The target is the biotin carboxyl carrier protein subunit of acetyl-CoA carboxylase from the Bacteroidota/Chlorobiota group.

Target sequence: MKYEAMFNDTAWPVELNTDKNSALINGKTLDYDIEHIGTDRWLLRTGVHTHILSNLTRNGTVLEFTLNGQWVTMEVRDEKDLLLDKLGFKAGTTGGEGKLSAPMPGKILKVLVNSGGAVKAGNPVIILEAMKMENELKSPVDGTLIAIHVDEGQSVEKNELLLEIETIG

Starting minibinder: SEEEERRRERFFRYLGQFFFYLEMAAEDEEEGDEEGERNALQQAYAYAVDLHEEFGVPAEDLERMRDRILRRR

Backbone model:
């Protein structure tokens, strides 16, 4: 599994092999062991070093935690995050921009999600009838559905706001 | 198998949708509809995520396909 960790303005490419408990970090292999040792506490071992990680919170791609008594903030992106970034899916849609608007005029056939429900980027959320076809509209982000502005059977205009999704963190 | 055939059909449908929304974004850009372009790209990228995660299409290939359609216009 591939990740990118952002720390002190430096990007660290990370590839995990959880079957072997190893990580390739910026071209160097690191063997690790991680053990949950209490409520919101983990023991991370890397070679001869032992680290205590605690109070982990996640806000979107941003992680905050205590590492050996020091407060750490870092951003971690997975392969999906990196793909979206490379393809230019970004800017006006980052963070609280989990807004889905109609890409074309049509009629709402189905709303596949409920308020409060979790969604992942790429999950189908609305079926829109346009040009005599059923178009599966997908969530642009991972998050929680906080508002549905349309009903099944409703006609919508191009660029009309359909859903609002609060991003994970 | 029947399961594998359904998977292939979904792959080509998703690929078609990826191209469809990219073409729509290019048309919106030509017409000066910045909001429409953004909304179409949003859907194109959502389909790209599924092509990558579910069907293993490399990110590099998706990027190349995107550039071929968007830069041709």
């Amino acid at each position: 599994m591939k990740y990118e960790a952002m720390f002190n303005d430096t990007a660290w490419p990370v590839e995990l092999n959880t079957d072997k408990n190893s990580a390739l970090i910026n071209g160097k292999t690191l063997d690790y062991d991680i053990e949950h040792i209490g409520t919101d506490r983990w023991l991370l071992r890397t070679g001869v070093h032992t680290h205590i990680l605690s109070n982990l919170t996640r806000n979107g791609t941003v992680l905050e935690f205590t590492l050996n008594g020091q407060w750490v903030t870092m951003e971690v992106r997975d392969e999906k995050d990196l793909l979206l970034d490379k393809l230019g899916f970004k800017a006006g849609t980052t963070g609280g921009e989990g807004k889905l608007s109609a890409p074309m005029p049509g009629k709402i056939l189905k709303v596949l999600v409920n308020s409060g429900g979790a969604v992942k980027a790429g999950n189908p959320v609305i079926i829109l009838e346009a040009m005599k076809m059923e178009n599966e509209l997908k969530s642009p982000v991972d998050g929680t559905l906080i508002a549905i502005h349309v009903d099944e059977g409703q006609s919508v205009e191009k660029n009309e706001l359909l859903l609002e999704i609060e991003t994970i963190g | 198998s029947e399961e594998e055939e359904r998977r292939r059909e979904r792959f080509f449908r998703y690929l078609g949708q990826f191209f469809f929304y990219l073409e729509m974004a290019a048309e919106d850009e030509e017409e000066g509809d910045e909001e429409g372009e953004r909304n179409a790209l949003q859907q194109a990228y959502a389909y790209a995520v599924d092509l990558h995660e579910e069907f293993g299409v490399p990110a590099e290939d998706l990027e190349r396909m995107r550039d071929r359609i968007l830069r041709r216009r």

All structures here are computed, and every statement about binding rests on a predicted score for the interface, not on a measurement.

The substitution Asp50→Ala, in the binder's second helix, gives a predicted gain over the starting design. The aspartate lies against target Gly122 and forms a salt bridge with target Lys138, whereas alanine simply rests on the lysine. Binder Val49 now reaches target Ala121, and binder His52 meets target Glu79. A smaller, uncharged side chain may let the helix settle more comfortably, outweighing the lost ion pair. This mutant becomes the reference.

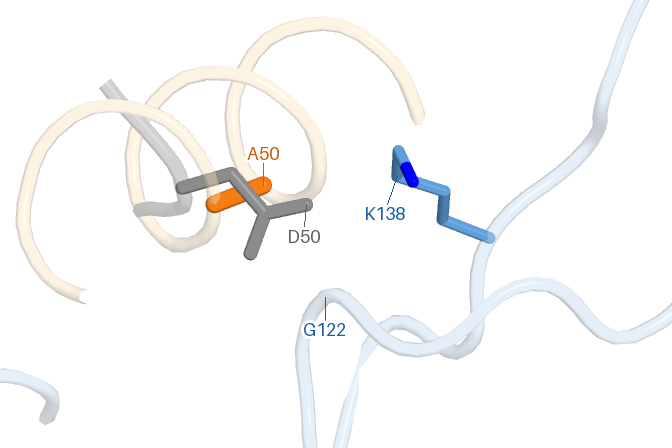
Asp50→Ala beside target Gly122 and Lys138, with the old side chain in gray, the new one in orange and target residues in blue. The close-ups each come from a single predicted structure, whose polar contacts are dashed; the text follows the consensus of the predictions, so the two can differ.

Gln42→Asn, in the same helix, is predicted to be neutral. Glutamine hydrogen-bonds to the backbone of target Lys99 and touches target Phe89 and Pro140. Asparagine, one methylene shorter, keeps only the proline contact, while binder Asn39 picks up target Ser101. The bond to Lys99 therefore appears dispensable, but shortening the side chain brings no advantage and the reference is unchanged.

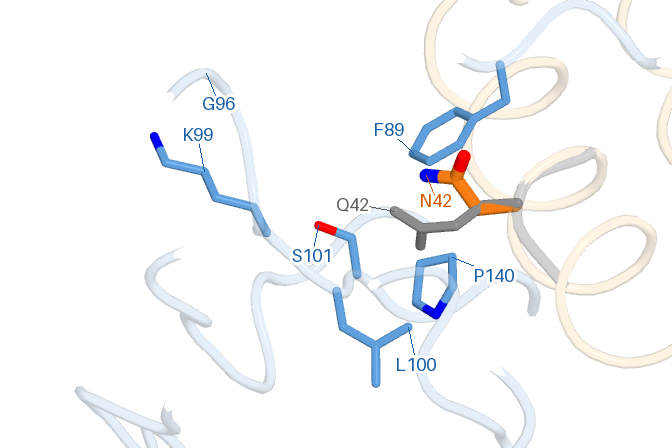
Gln42→Asn with target Phe89, Lys99, Ser101 and Pro140.

Pairing Phe20→Met in the first helix with Glu35→Gln in the second leaves the score essentially level. The phenylalanine ring lies on target Met104 and Met131, while its flexible replacement only grazes target Met104 and Asn135. Gln35 keeps the glutamate's contact with target Asn159 and adds a hydrogen bond to its backbone. The changes may offset each other, or both may be minor. Neither is retained.

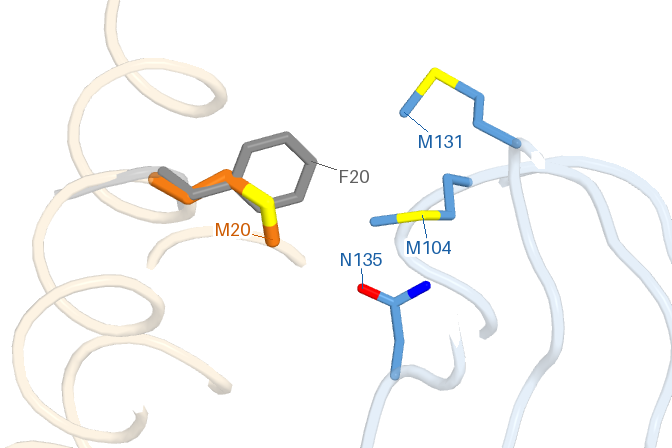
Phe20→Met with target Met104, Met131 and Asn135.

Tyr14→Gln, in the first helix, is expected to leave affinity about the same. In the reference, the tyrosine both leans on target Lys138 and hydrogen-bonds to it, whereas glutamine hardly reaches it. Because binder residues 43, 47 and 50 also engage this lysine, the tyrosine's contribution may be redundant. The reference keeps Tyr14.

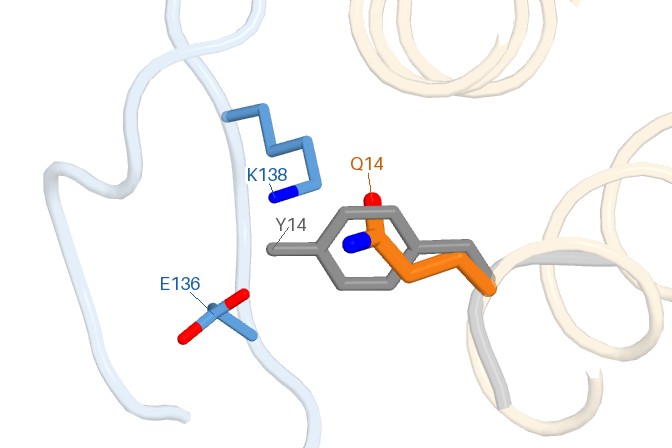
Tyr14→Gln with target Glu136 and Lys138.

For Asp28→Asn, in the first helix, the prediction is again neutral. The salt bridge to target Lys158 becomes a hydrogen bond, as suits an amide of nearly the same shape as the carboxylate. Binder Asp33 also pairs with this lysine in the reference, which may explain why the charge at position 28 is not missed. The substitution is set aside.

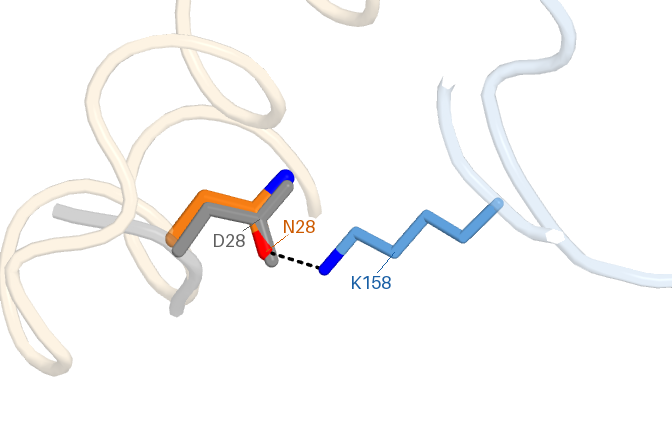
Asp28→Asn with target Lys158.

Ala48→Ile together with Ala50→Leu, both in the second helix, produces a predicted loss. Ala48 only brushes target Leu83 and Leu87, while isoleucine presses against both and against target Phe89. Leu50 spans target Gly122 and Lys138, but binder Tyr14 loses its hold on that lysine. Although both new residues make more contact, their bulk may keep the helix from seating as before. The cost cannot be assigned to either alone, and both alanines stay.

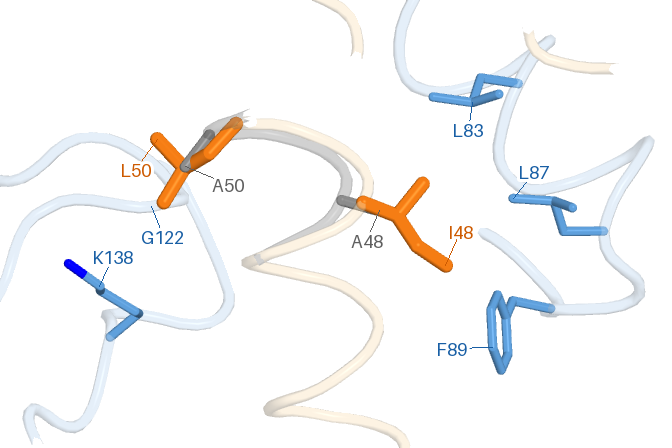
Ala48→Ile and Ala50→Leu with target Leu83, Leu87, Phe89, Gly122 and Lys138.

The mutant carrying Gln43→Lys and Tyr47→Phe is far inferior by the score. In the reference, these second-helix residues grip a target strand: Gln43 lies on its Leu137 and hydrogen-bonds to the backbone of its Lys138, while Tyr47 bonds to the backbone of its Glu136. Phenylalanine lacks the hydroxyl for that bond, and lysine replaces a neutral amide with a positive charge. The mutant cannot be placed reliably on the target, so its contacts are unknown, and it is discarded.

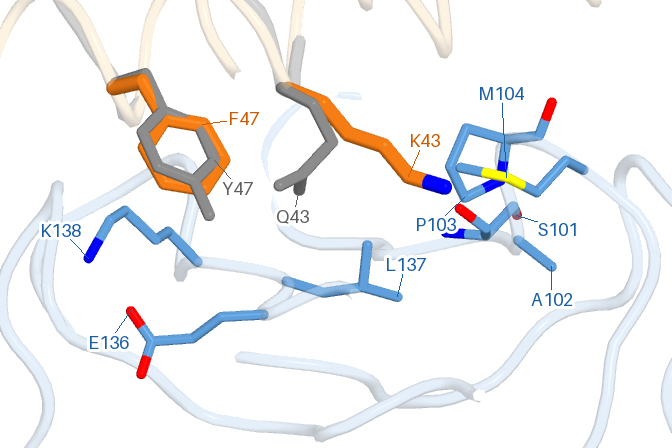
Gln43→Lys and Tyr47→Phe, laid onto the reference pose, with target Glu136, Leu137 and Lys138.

Gln43→Arg on its own is predicted to be strongly deleterious. Again no dependable binding arrangement emerges, this time with Tyr47 intact, so a change at position 43 is enough to disrupt the modelled complex. A glutamine amide can both donate and accept hydrogen bonds, whereas the longer, charged arginine side chain only donates. It probably cannot reproduce the fit against the backbone of target Lys138. Gln43 remains.

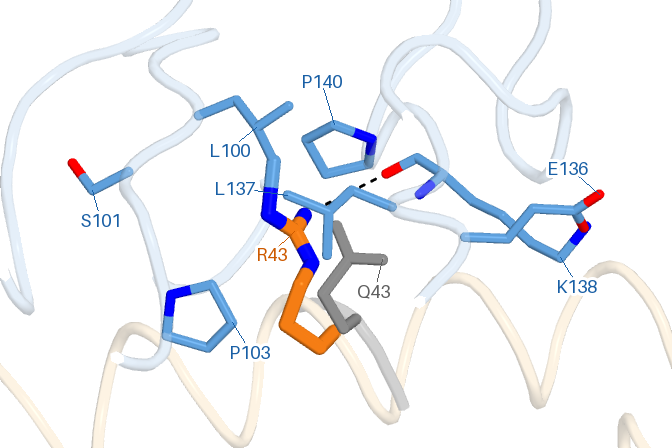
Gln43→Arg with target Leu100, Pro103, Leu137 and Lys138.

Combining Tyr47→His with Arg66→Asn, the latter in the third helix, yields neither a predicted gain nor a loss. Histidine preserves the tyrosine's hydrogen bond to the backbone of target Glu136 and its contact with target Lys138, suggesting that another polar ring can do the same job. Asn66 still touches target Leu87 but gives up the arginine's bonds to the backbone of target Lys86 and Leu87, at no evident cost. Neither is carried forward.

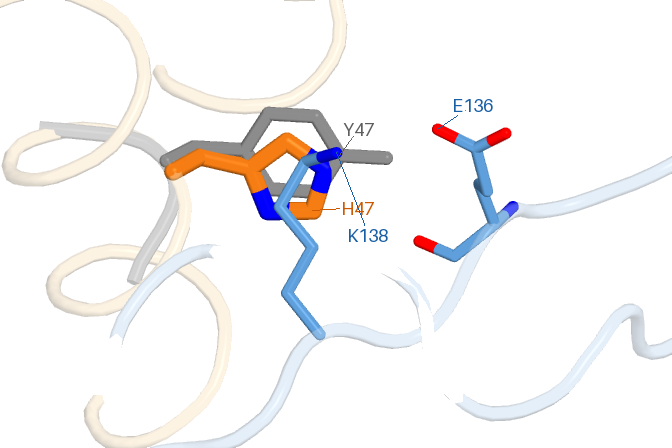
Tyr47→His with target Glu136 and Lys138.

Asp33→His, in the loop between the first two helices, and Asn39→Leu, in the second helix, are together expected to reduce affinity sharply. Asp33 forms a salt bridge with target Lys158, but histidine finds no lasting partner. Leucine exchanges the asparagine's hydrogen bond to target Asn159 for packing against that residue and target Ser101 and Pro103. The new packing seems a poor replacement for polar pairing along this target loop, although the two effects cannot be separated. The reference stands.

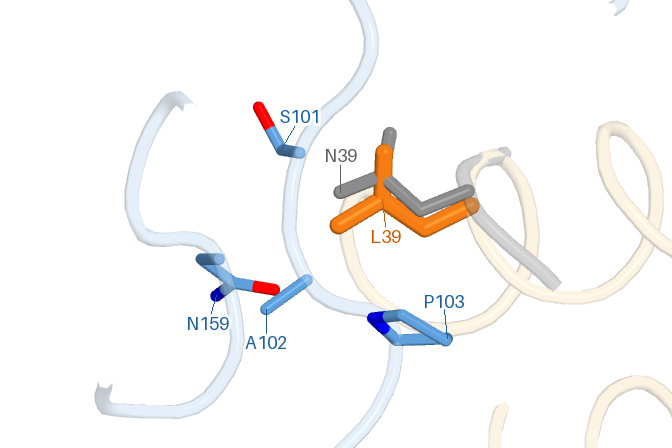
Asn39→Leu with target Ser101, Pro103 and Asn159.

With Gly36→Asn in the second helix and Glu63→Pro in the third, the design is inferior by the score. Glycine scarcely meets target Lys158 and Asn159, while asparagine contacts both and hydrogen-bonds to the backbone of target Pro103. Binder Asp28, however, loses its salt bridge. Proline adds target Leu87 to the glutamate's contact with target Lys86, but lacks the backbone NH that a helix normally needs. Crowding at position 36 or helix strain at 63 could be responsible, and both substitutions are dropped.

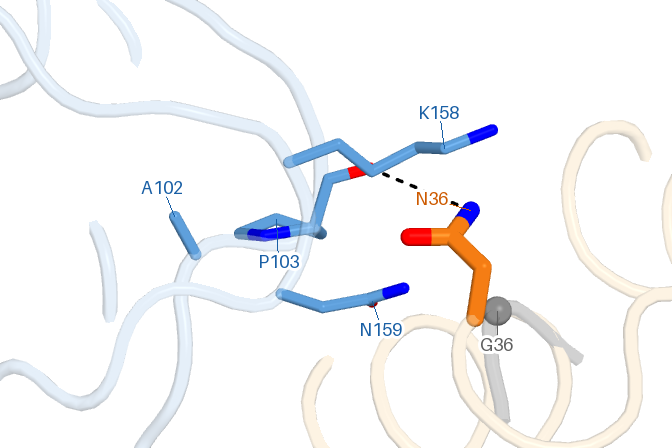
Gly36→Asn with target Pro103, Lys158 and Asn159.

Asp28→Ala with Tyr45→Leu is neutral in the prediction. Alanine abandons target Lys158 altogether, which agrees with the earlier tolerance of asparagine at this position. In the second helix, Tyr45 rests on target Leu87, and leucine extends that contact to target Leu84 and Phe89. This nonpolar patch seems to accept an aliphatic side chain as well as an aromatic one, but the reference does not change.

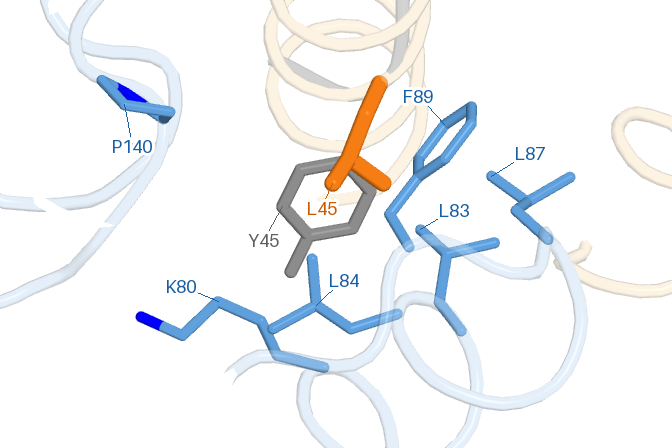
Tyr45→Leu with target Leu84, Leu87 and Phe89.

Phe18→Tyr in the first helix, joined by Glu63→Arg, is predicted to be beneficial. Phe18 has no consistent target contact, and tyrosine only skims target Phe89. Arg63 leaves the glutamate's partner, target Lys86, to hydrogen-bond to the backbone of target Asp85 and lie along target Leu87 and Gly88. Binder Leu41 and Ala44 also gain contact with target Phe89. Arginine suits the exposed carbonyls at the end of a target helix, a plausible source of the gain, although neither substitution is tested alone. This mutant becomes the reference.

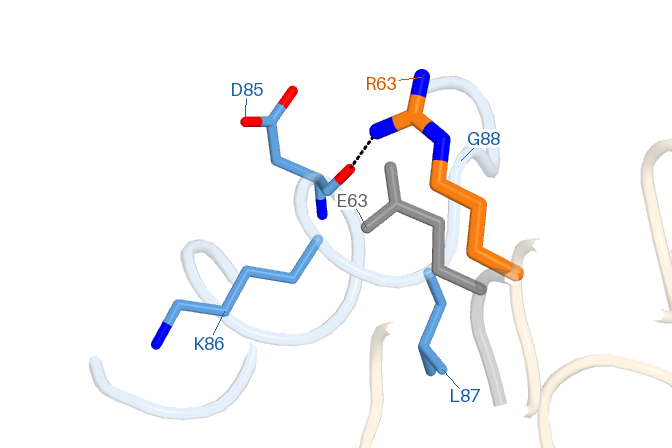
Glu63→Arg with target Asp85, Lys86, Leu87 and Gly88.

Gln43→Leu brings a large predicted loss against that reference. Leucine keeps the contact with target Leu137 and adds target Leu100 and Pro103, but cannot hydrogen-bond to the backbone of target Lys138. Binder Tyr21 also loses target Met104. Since this uncharged replacement fares badly as the charged ones do, the likeliest common cause is removal of the amide and its precisely placed bond. Glutamine is kept.

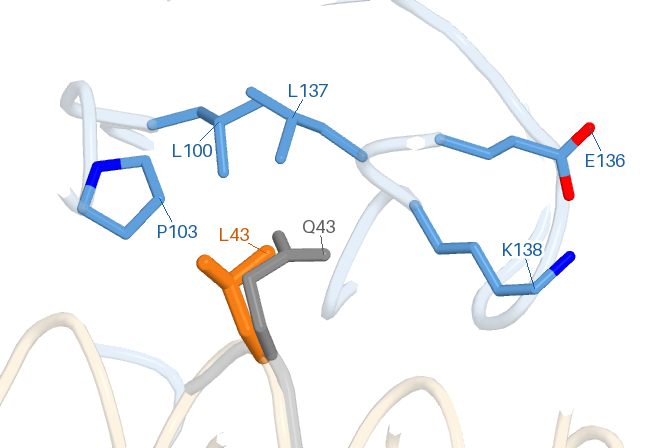
Gln43→Leu with target Leu100, Pro103, Leu137 and Lys138.

Tyr21→Phe, in the first helix, combined with Glu35→Gln, makes no appreciable difference to predicted affinity. Phenylalanine covers target Pro103 and Met104 just as tyrosine does, implying that the hydroxyl contributes little. Gln35 stays against target Asn159, this time without the backbone hydrogen bond, and binder Gln17 gains a bond to target Asn135. The reference is retained.

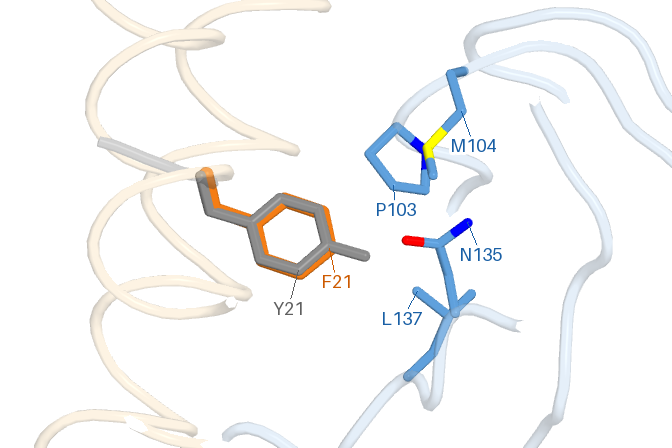
Tyr21→Phe with target Pro103, Met104, Asn135 and Leu137.

Met24→Asp, also in the first helix, is expected to reduce affinity. Methionine lies across target Pro103 and Met104, whereas the short aspartate makes only marginal contact with the proline. The substitution removes hydrophobic packing and sets a charge beside a nonpolar surface, and both probably count against it. It is not adopted.

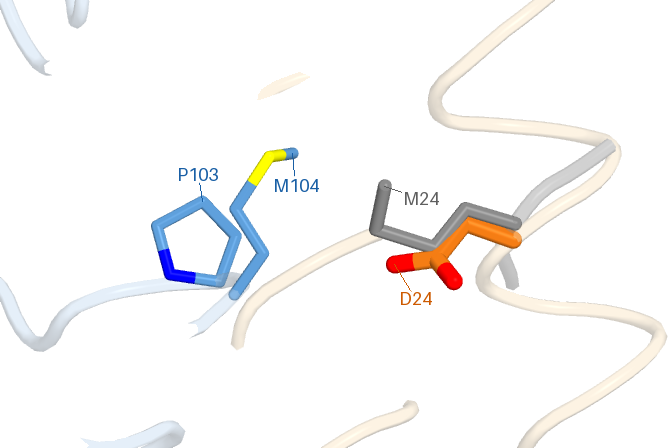
Met24→Asp with target Pro103 and Met104.

The best design overall thus carries Phe18→Tyr, Asp50→Ala and Glu63→Arg. It is far superior to the starting design by the score, and its interface is predicted with confidence.

Final sequence: SEEEERRRERFFRYLGQYFFYLEMAAEDEEEGDEEGERNALQQAYAYAVALHEEFGVPAEDLRRMRDRILRRR

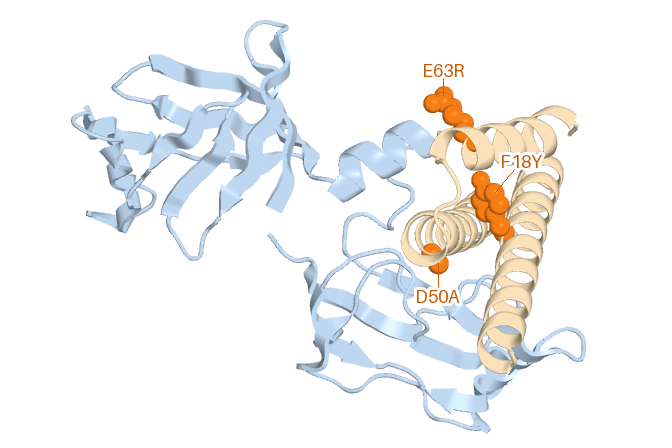
The final complex, with the target in pale blue, the binder in pale orange and the side chains that differ from the start as orange spheres.

The predictions favor, above all, a binder that hydrogen-bonds to the backbone of the target strand from Glu136 to Lys138. This calls for glutamine at binder position 43, while a polar ring, tyrosine or histidine, serves at 47. Nearby, alanine is preferred to aspartate at 50. The target's Pro103 and Met104 are best covered by nonpolar side chains, with methionine at binder position 24 and an aromatic ring at 21. Around target Leu84, Leu87 and Phe89, tyrosine or leucine serves at binder position 45, and arginine at 63 is favored in combination with tyrosine at 18. At target Lys158 and Asn159, the binder's Asp33 and Asn39 are best kept, whereas its Asp28 appears optional.

The changes to avoid, by the same predictions, are a basic or purely hydrophobic side chain at 43, an acid at 24, joint enlargement of 48 and 50, and asparagine at 36 together with proline at 63. Added contact alone is a poor guide for this target, since several mutants that touch more of it at the substituted positions are predicted to bind less well.